Target: Holliday junction resolvase from unclassified Caudoviricetes, possibly a single domain of it.

Target sequence: MSTPVILTFDLATTSGWCCGDGASSPDLGHVTMPSTPTKKGYQELGAFMDFWDAWVTKHLDRLQPTVVGFEAPLVPQPKYNPVTRKVTQSTSMQTMRKLYALPSILEMHCHRRGIECSEVNLKSVKARLAGKGNADKADMVAMARRCGMRPKTHDEADAFGIWLYALRYYAPQHQQAWDKKLYSGLV

Starting binder: NKKEEAEKQRDELSKINFKAREIVKKISKKSGGEGSKILKNFLISFSRYLDPIFDYLEKIIKQ

Co-folded model of the target and the binder:
Amino acid sequence: MSTPVILTFDLATTSGWCCGDGASSPDLGHVTMPSTPTKKGYQELGAFMDFWDAWVTKHLDRLQPTVVGFEAPLVPQPKYNPVTRKVTQSTSMQTMRKLYALPSILEMHCHRRGIECSEVNLKSVKARLAGKGNADKADMVAMARRCGMRPKTHDEADAFGIWLYALRYYAPQHQQAWDKKLYSGLV
Amino acid sequence: NKKEEAEKQRDELSKINFKAREIVKKISKKSGGEGSKILKNFLISFSRYLDPIFDYLEKIIKQ
Repeated sequence: MSTPVILTFDLATTSGWCCGDGASSPDLGHVTMPSTPTKKGYQELGAFMDFWDAWVTKHLDRLQPTVVGFEAPLVPQPKYNPVTRKVTQSTSMQTMRKLYALPSILEMHCHRRGIECSEVNLKSVKARLAGKGNADKADMVAMARRCGMRPKTHDEADAFGIWLYALRYYAPQHQQAWDKKLYSGLV
Repeated sequence: NKKEEAEKQRDELSKINFKAREIVKKISKKSGGEGSKILKNFLISFSRYLDPIFDYLEKIIKQ
């Protein structure tokens, strides 16, 4: 049975991605969604979605993953402040639509291609791989470097963490070799 | 509720794992080559024993 090709994303307005089969070092990268300051309303969202759709198409064609894992971006919810007795909303509806579109379009493409696609909890990834569930950006970069990776951004390090987490489920035959890398620098 | 309880338990398990890593790191600084190898193998084994517990908790969190 062929080894799965695992592609993972830390989805945000700058998304990290990581892709590999676990037999060798995976590829790392990131993508930043375009700014469209001259576009308004539905034209801005349309351009955002169009860019993401084209990007996903190109990279699924190039990388040929058999499995996709992702962490959806956090979409802030309205908050009630019991001291001030005010409800606050930190994120516009337009921004929320953009953030929801990232996992939605990715899952649609995976469905069309018959690629298994699942959501991963980054806090769980951090708990298992970085030694604490509240690991910060430096912790995740340090973890990735201990495994021999050279992430260019914090987003790439997070995507690598998700990839390494997914490896346990989709390519467990490679888990021991990666565990040795993960823990060798700690002792 | 079950999801919130599982999240707390996962965070507690992560703290235990992190503390074990810190203890091993301190011991390893004072150990020679063979001692360091033993401690590395212990850490790998300890983390693998925790995997089924993390997997169980994470299933509950995803519900």

Every structure and outcome below comes from computational prediction rather than measurement.

## Trial 1: K40L

Under K40L, the predicted affinity of this binder moves sharply upward. The starting design cannot be placed reliably on the target, whereas the variant docks with L40, on the binder's second helix, against target Y183. Replacing a charged side chain with a hydrophobic one probably gives the helix an anchor on this aromatic ring. K40L becomes the parent.

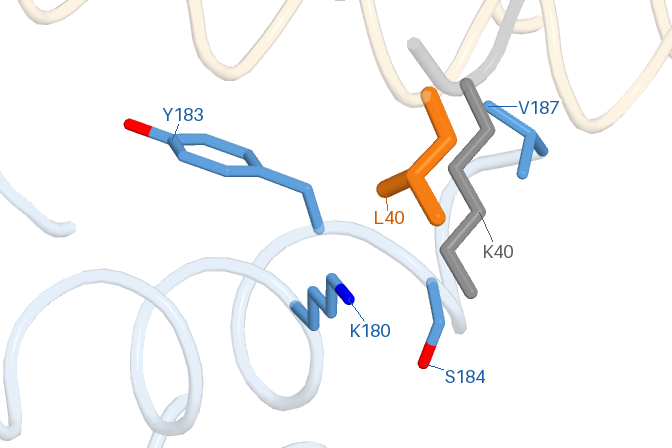
K40L near target K180, Y183, S184 and V187, with the old side chain in gray, the new one in orange and target residues in blue. Dashes in these pictures mark polar contacts in a single prediction; the text follows the consensus of the predictions, so the two can differ.

## Trial 2: R10Y/S47P

For the R10Y/S47P variant, the predicted strength of binding shrinks. On the binder's first helix, Y10 keeps the arginine's hydrogen bond to target S124 but no longer reaches K123. On the second, P47 loses the serine's hydrogen bond to target Y183 and only grazes the ring. Proline also tends to distort helices, though either mutation could be responsible. The parent is unchanged.

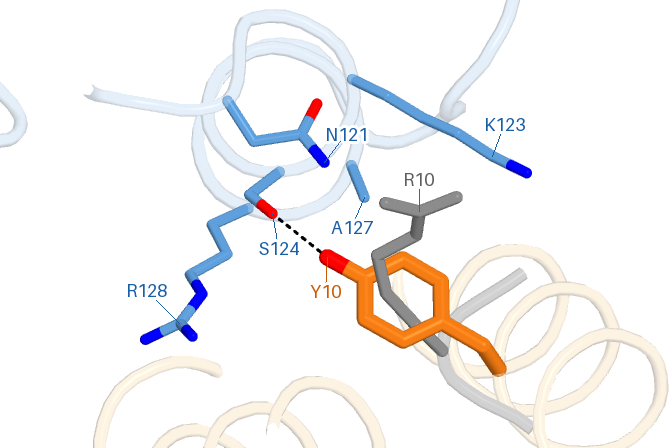
R10Y beside target K123, S124 and A127.

## Trial 3: I44V

After I44V, the predicted affinity for the target is about the same. Both side chains rest against target D179 and K180 from the second helix, so the extra carbon of isoleucine appears to add little. The parent keeps I44.

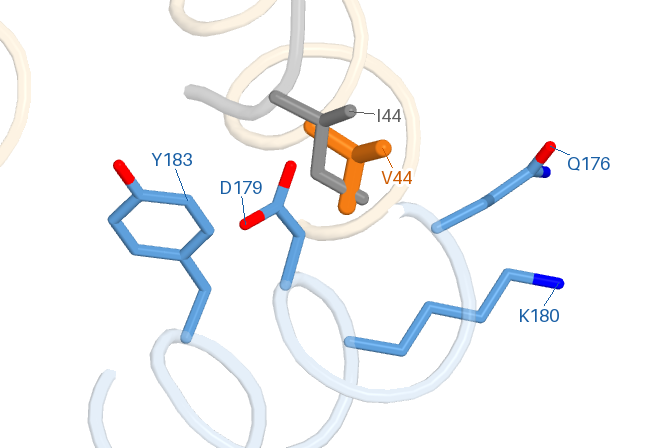
I44V beside target D179 and K180.

## Trial 4: S14G/S47K

As a result of S14G/S47K, affinity toward the target is predicted to be gained. Binder K47 gives up the serine's hydrogen bond to target Y183, but lies along D179, L182 and Y183 and forms a salt bridge with D179. Lysine suits this spot, with a hydrocarbon stem for the nonpolar surface and a positive tip for the acid.

On the first helix, G14 loses the serine's hydrogen bonds to the target backbone at A127 and the G131–G133 loop, while binder N17 gains one to the backbone of R128. The two mutations cannot be credited separately, and both enter the parent.

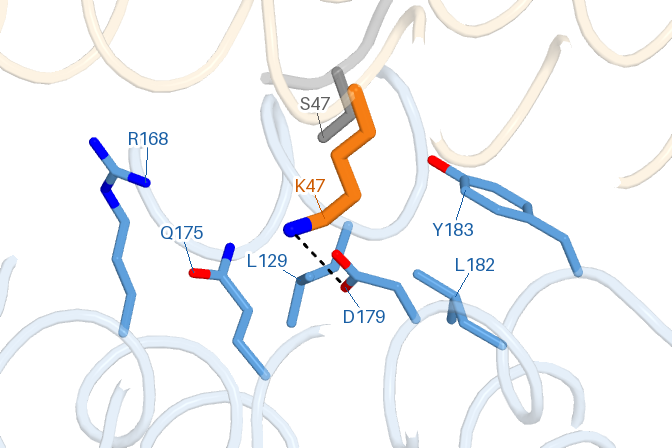
S47K among target D179, L182 and Y183.

## Trial 5: E58Q

Under E58Q, the modelled affinity of this binder moves downward. E58, late in the second helix, forms a salt bridge with target R128 and a hydrogen bond with Y165. Glutamine is similar in size but neutral, and it trades both for a hydrogen bond to target S124. This suggests that the negative charge matters, and E58 stays.

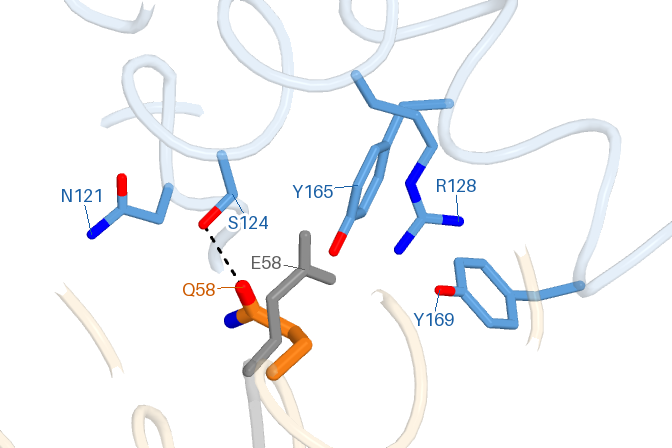
E58Q near target S124, R128 and Y165.

## Trial 6: R10Q/G14Y

For the R10Q/G14Y variant, the computed strength of binding shrinks. Binder R10 lies across target K123, S124 and A127, whereas the shorter Q10 merely brushes S124. Y14 takes over the hydrogen bond to S124 and leans on A127, but binder N17 loses its bond to the target backbone at R128. Lost reach at position 10, added bulk at 14, or both may be the cause. Neither mutation is kept.

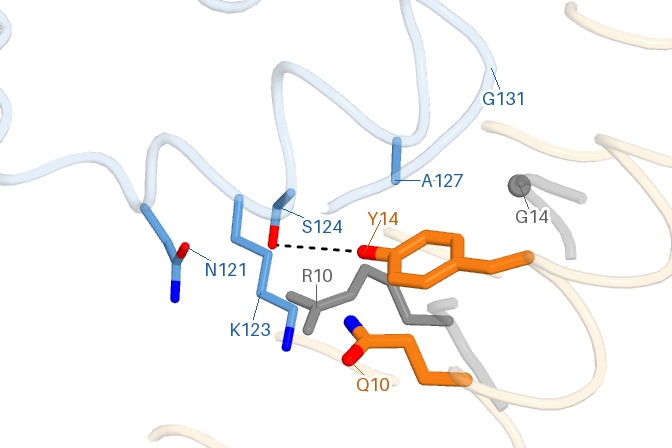
R10Q/G14Y near target K123, S124, A127 and G131.

## Trial 7: G14Q

After G14Q, the predicted affinity for the target is much lower. Glutamine makes more contact than glycine, touching target A127 and K132 and hydrogen bonding to the backbone of G133, while binder R21 loses contact with target L186. The contacts do not readily explain so large a drop. Possibly a long side chain here disturbs how the first helix sits against the loop. G14 stays.

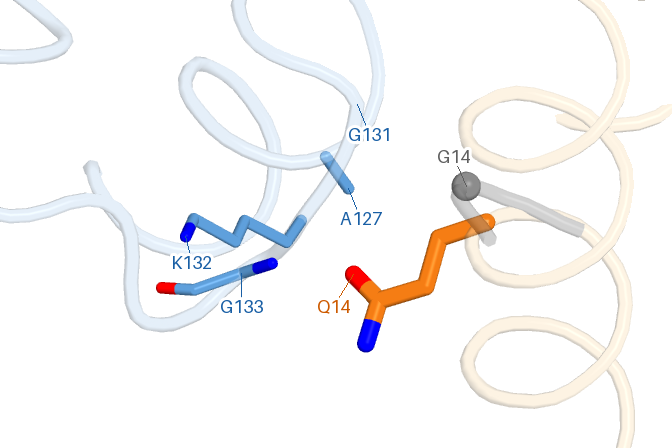
G14Q beside target A127, K132 and G133.

## Trial 8: G14S/L43F

As a result of G14S/L43F, predicted affinity toward the target is lost. S14 recovers hydrogen bonds to the target backbone at A127, G131 and K132, and F43 on the second helix reaches target L186 as well as Y183. However, binder L40 loses contact with target K180 and S184, and the bond from binder N17 to R128 disappears. The larger side chains may shift their neighbors out of place, though their effects are not separated. The parent is unchanged.

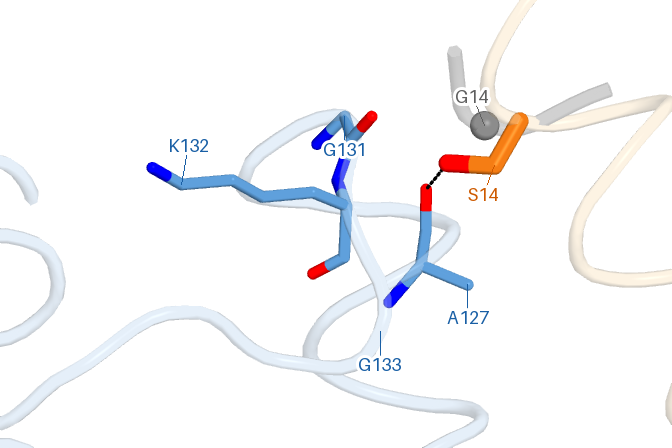
G14S beside target A127, G131 and K132.

## Trial 9: N17L

Under N17L, the predicted affinity of this binder moves upward. The first helix loses the asparagine's hydrogen bond to the backbone of target R128, and leucine makes only light contact with R128 and Y183. Binder F54 also loses contact with target A127, so the contacts do not account for the gain. Leucine's stronger preference for helices may contribute. N17L joins the parent.

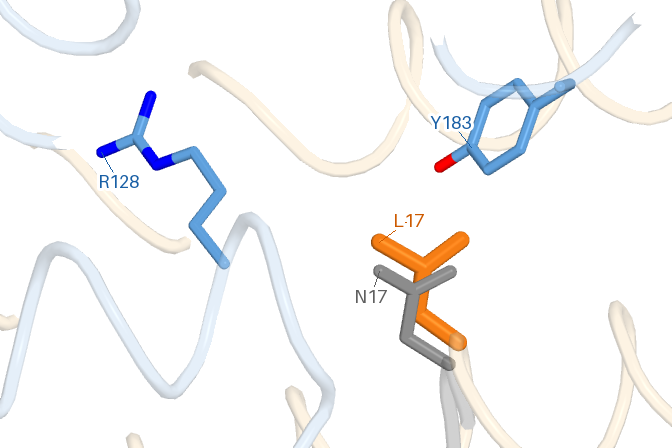
N17L near target R128 and Y183.

## Trial 10: E58D

For the E58D variant, the expected strength of binding grows. Aspartate keeps the salt bridge with target R128 and the hydrogen bond to Y165, and adds a hydrogen bond to S124. Q58 also bonded to S124 yet fared worse, so the advantage probably comes from making that bond while retaining the charge. E58D is carried forward.

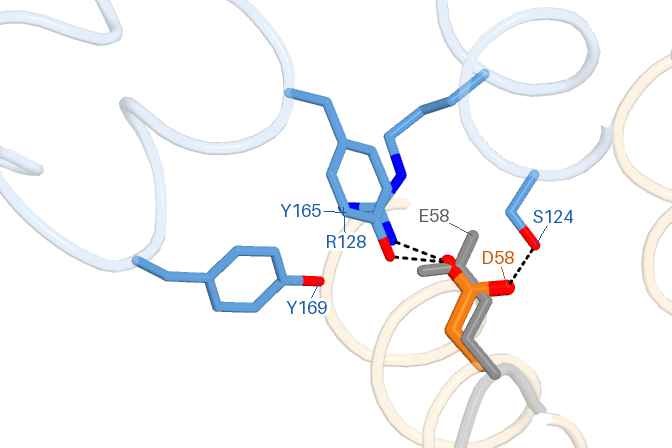
E58D among target S124, R128 and Y165.

## Trial 11: L17V/L40H

After L17V/L40H, the predicted affinity for the target is far lower, and the binder no longer docks in a reliable position. In the parent, L40 nestles among target K180, Y183, S184 and V187, while L17 touches the target only lightly. Together with trial 1, this points to the more polar histidine as the likely cause, although valine is less favorable in helices and may contribute. Both leucines stay.

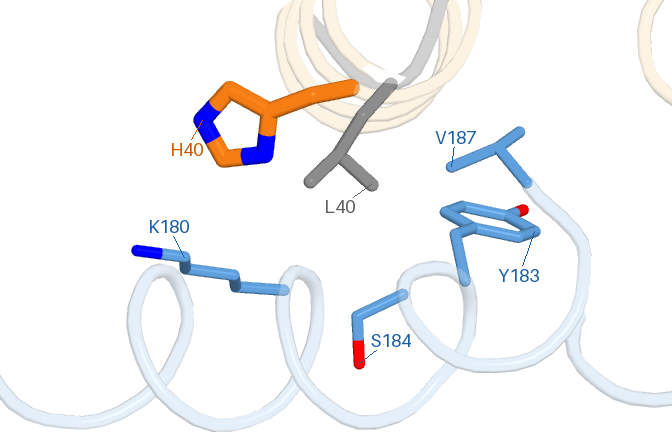
L40H near target K180, Y183, S184 and V187, with the variant laid onto the parent's pose.

## Trial 12: F18I

As a result of F18I, affinity toward the target is predicted to be lost. Both residues contact target G131 from the first helix, so the contacts offer no clear reason. A flat ring may cover the exposed backbone of a glycine better than a branched side chain does. F18 is retained.

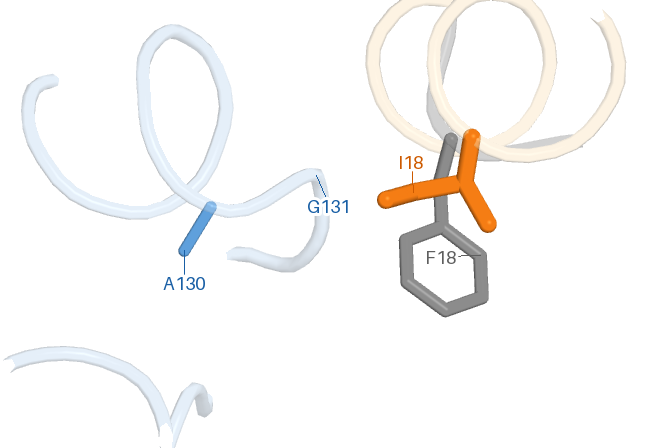
F18I beside target A130 and G131.

## Trial 13: R21M/S36K

Under R21M/S36K, the computed affinity of this binder moves upward. R21, on the first helix, sits close to the like charge of target R146. Methionine removes that likely repulsion and lies against Y183 as well as L186.

On the second helix, S36 only skims target V187, while the longer K36 rests on it and hydrogen bonds to its backbone. Binder K15 also gains a backbone-to-backbone hydrogen bond with target G131. Either mutation could supply the improvement, and both enter the parent.

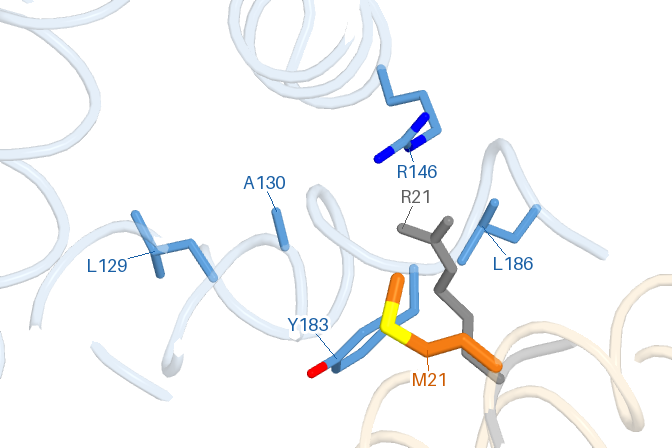
R21M near target R146, Y183 and L186.

## Trial 14: F18H/K47S

For the F18H/K47S variant, the predicted strength of binding shrinks. Binder H18 still touches target G131 but not K132. S47 gains a hydrogen bond to target R128, yet loses the lysine's salt bridge with D179 and its contact with L182. Binder D55 and D58 also lose their salt bridges to R128. The missing charge pairs are a plausible cause, though the histidine's share is unknown. The parent is unchanged.

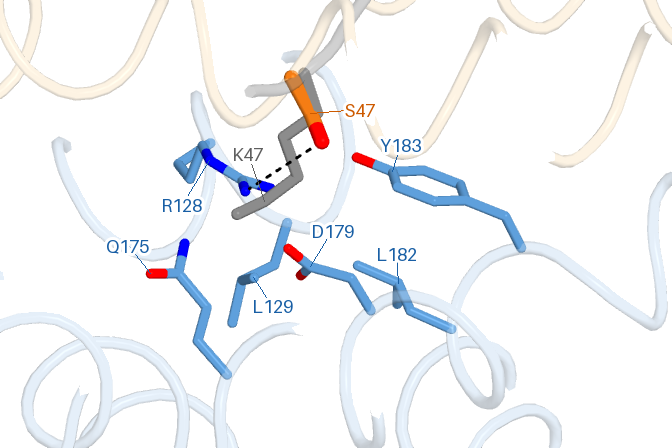
K47S near target R128, D179, L182 and Y183.

## Trial 15: D55E

After D55E, the modelled affinity for the target is lower. D55, on the second helix, forms salt bridges with target R128 and R168 and a hydrogen bond with Y169. Glutamate keeps the R168 bridge but loses the R128 bridge and the hydrogen bond, and binder D51 loses its own bridge to R128. With the charge unchanged, the extra length probably misplaces the carboxylate within this network. D55 stays.

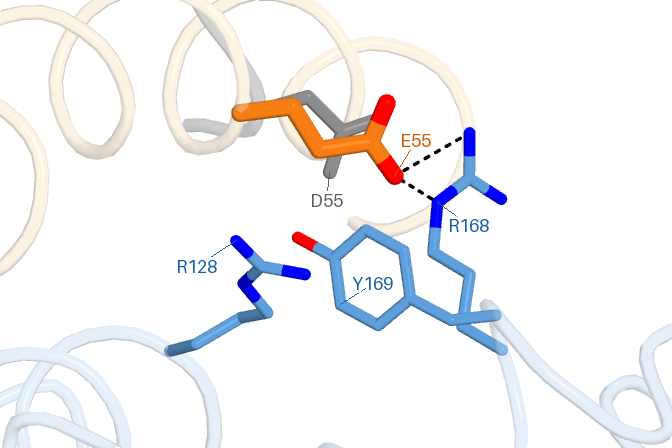
D55E among target R128, R168 and Y169.

## Trial 16: K62R

As a result of K62R, predicted affinity toward the target is neither clearly gained nor lost. Near the binder's C-terminus, lysine just reaches target S118 and E119, and arginine only skims E119. Neither forms a salt bridge, which fits a position at the edge of the interface. The parent keeps K62.

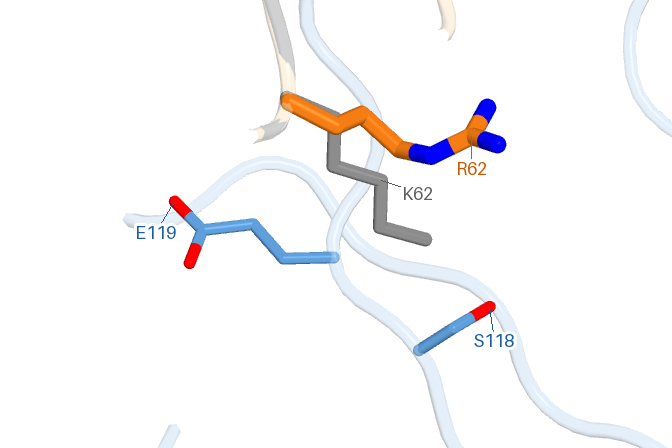
K62R near target S118 and E119.

## Trial 17: R10K/L17I

Under R10K/L17I, the predicted affinity of this binder moves steeply downward. Binder K10 keeps the charge and the hydrogen bond to target S124, but loses the arginine's contacts with K123 and A127. I17 makes the same light contacts as leucine, although its branching near the backbone may suit the helix less well. These modest changes do not fully explain the size of the drop, and neither mutation is tested alone or kept.

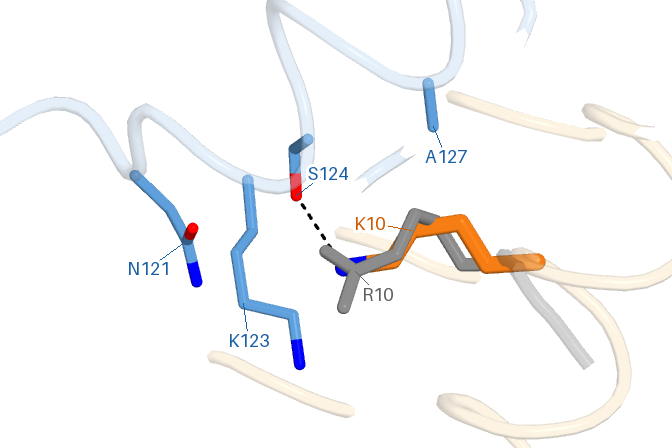
R10K beside target K123, S124 and A127.

## What the predictions favor

The best design is the one from trial 13, carrying S14G/N17L/R21M/S36K/K40L/S47K/E58D. It has a confidently modelled interface and is predicted to bind far better than the starting design.

Final binder: NKKEEAEKQRDELGKILFKAMEIVKKISKKSGGEGKKILLNFLISFKRYLDPIFDYLDKIIKQ

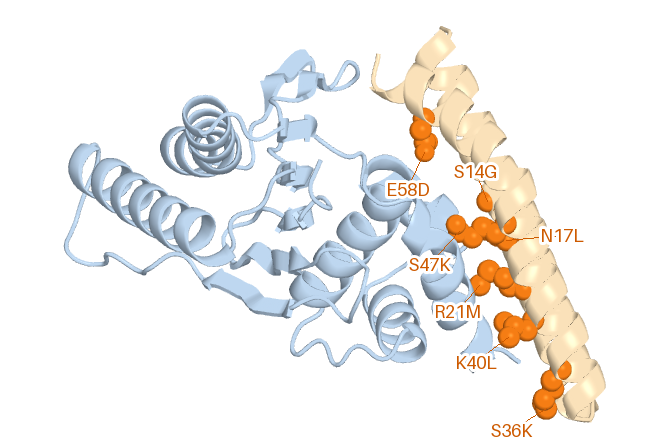
The final complex, with the target in pale blue, the binder in pale orange and side chains that differ from the start as orange spheres.

The predictions favor nonpolar cover for the target's surface around Y183, L186 and V187. Binder L40 is the best-supported anchor, with M21 and L43 alongside it and either isoleucine or valine at 44. Lysines fit at the borders, where binder K47 pairs with target D179 and K36 bonds to the backbone of V187, although neither is tested alone.

The target's R128 and R168 call for well-placed acids, supplied by binder D51, D55 and D58. Aspartate does better than glutamate at both 55 and 58.

Along target K123–G133, the favored first helix has glycine at 14, leucine at 17 and phenylalanine at 18. Arginine appears preferable at 10, but every replacement there comes with a second mutation.

The predictions argue against a charged or polar residue at binder position 40, a large side chain at 14 and a neutral amide at 58. More tentatively, they disfavor proline at 47, valine or isoleucine at 17, and a positive charge at 21 near target R146. Extra hydrogen bonds alone are a poor guide, since G14Q adds one and fares much worse, while N17L removes one and fares better.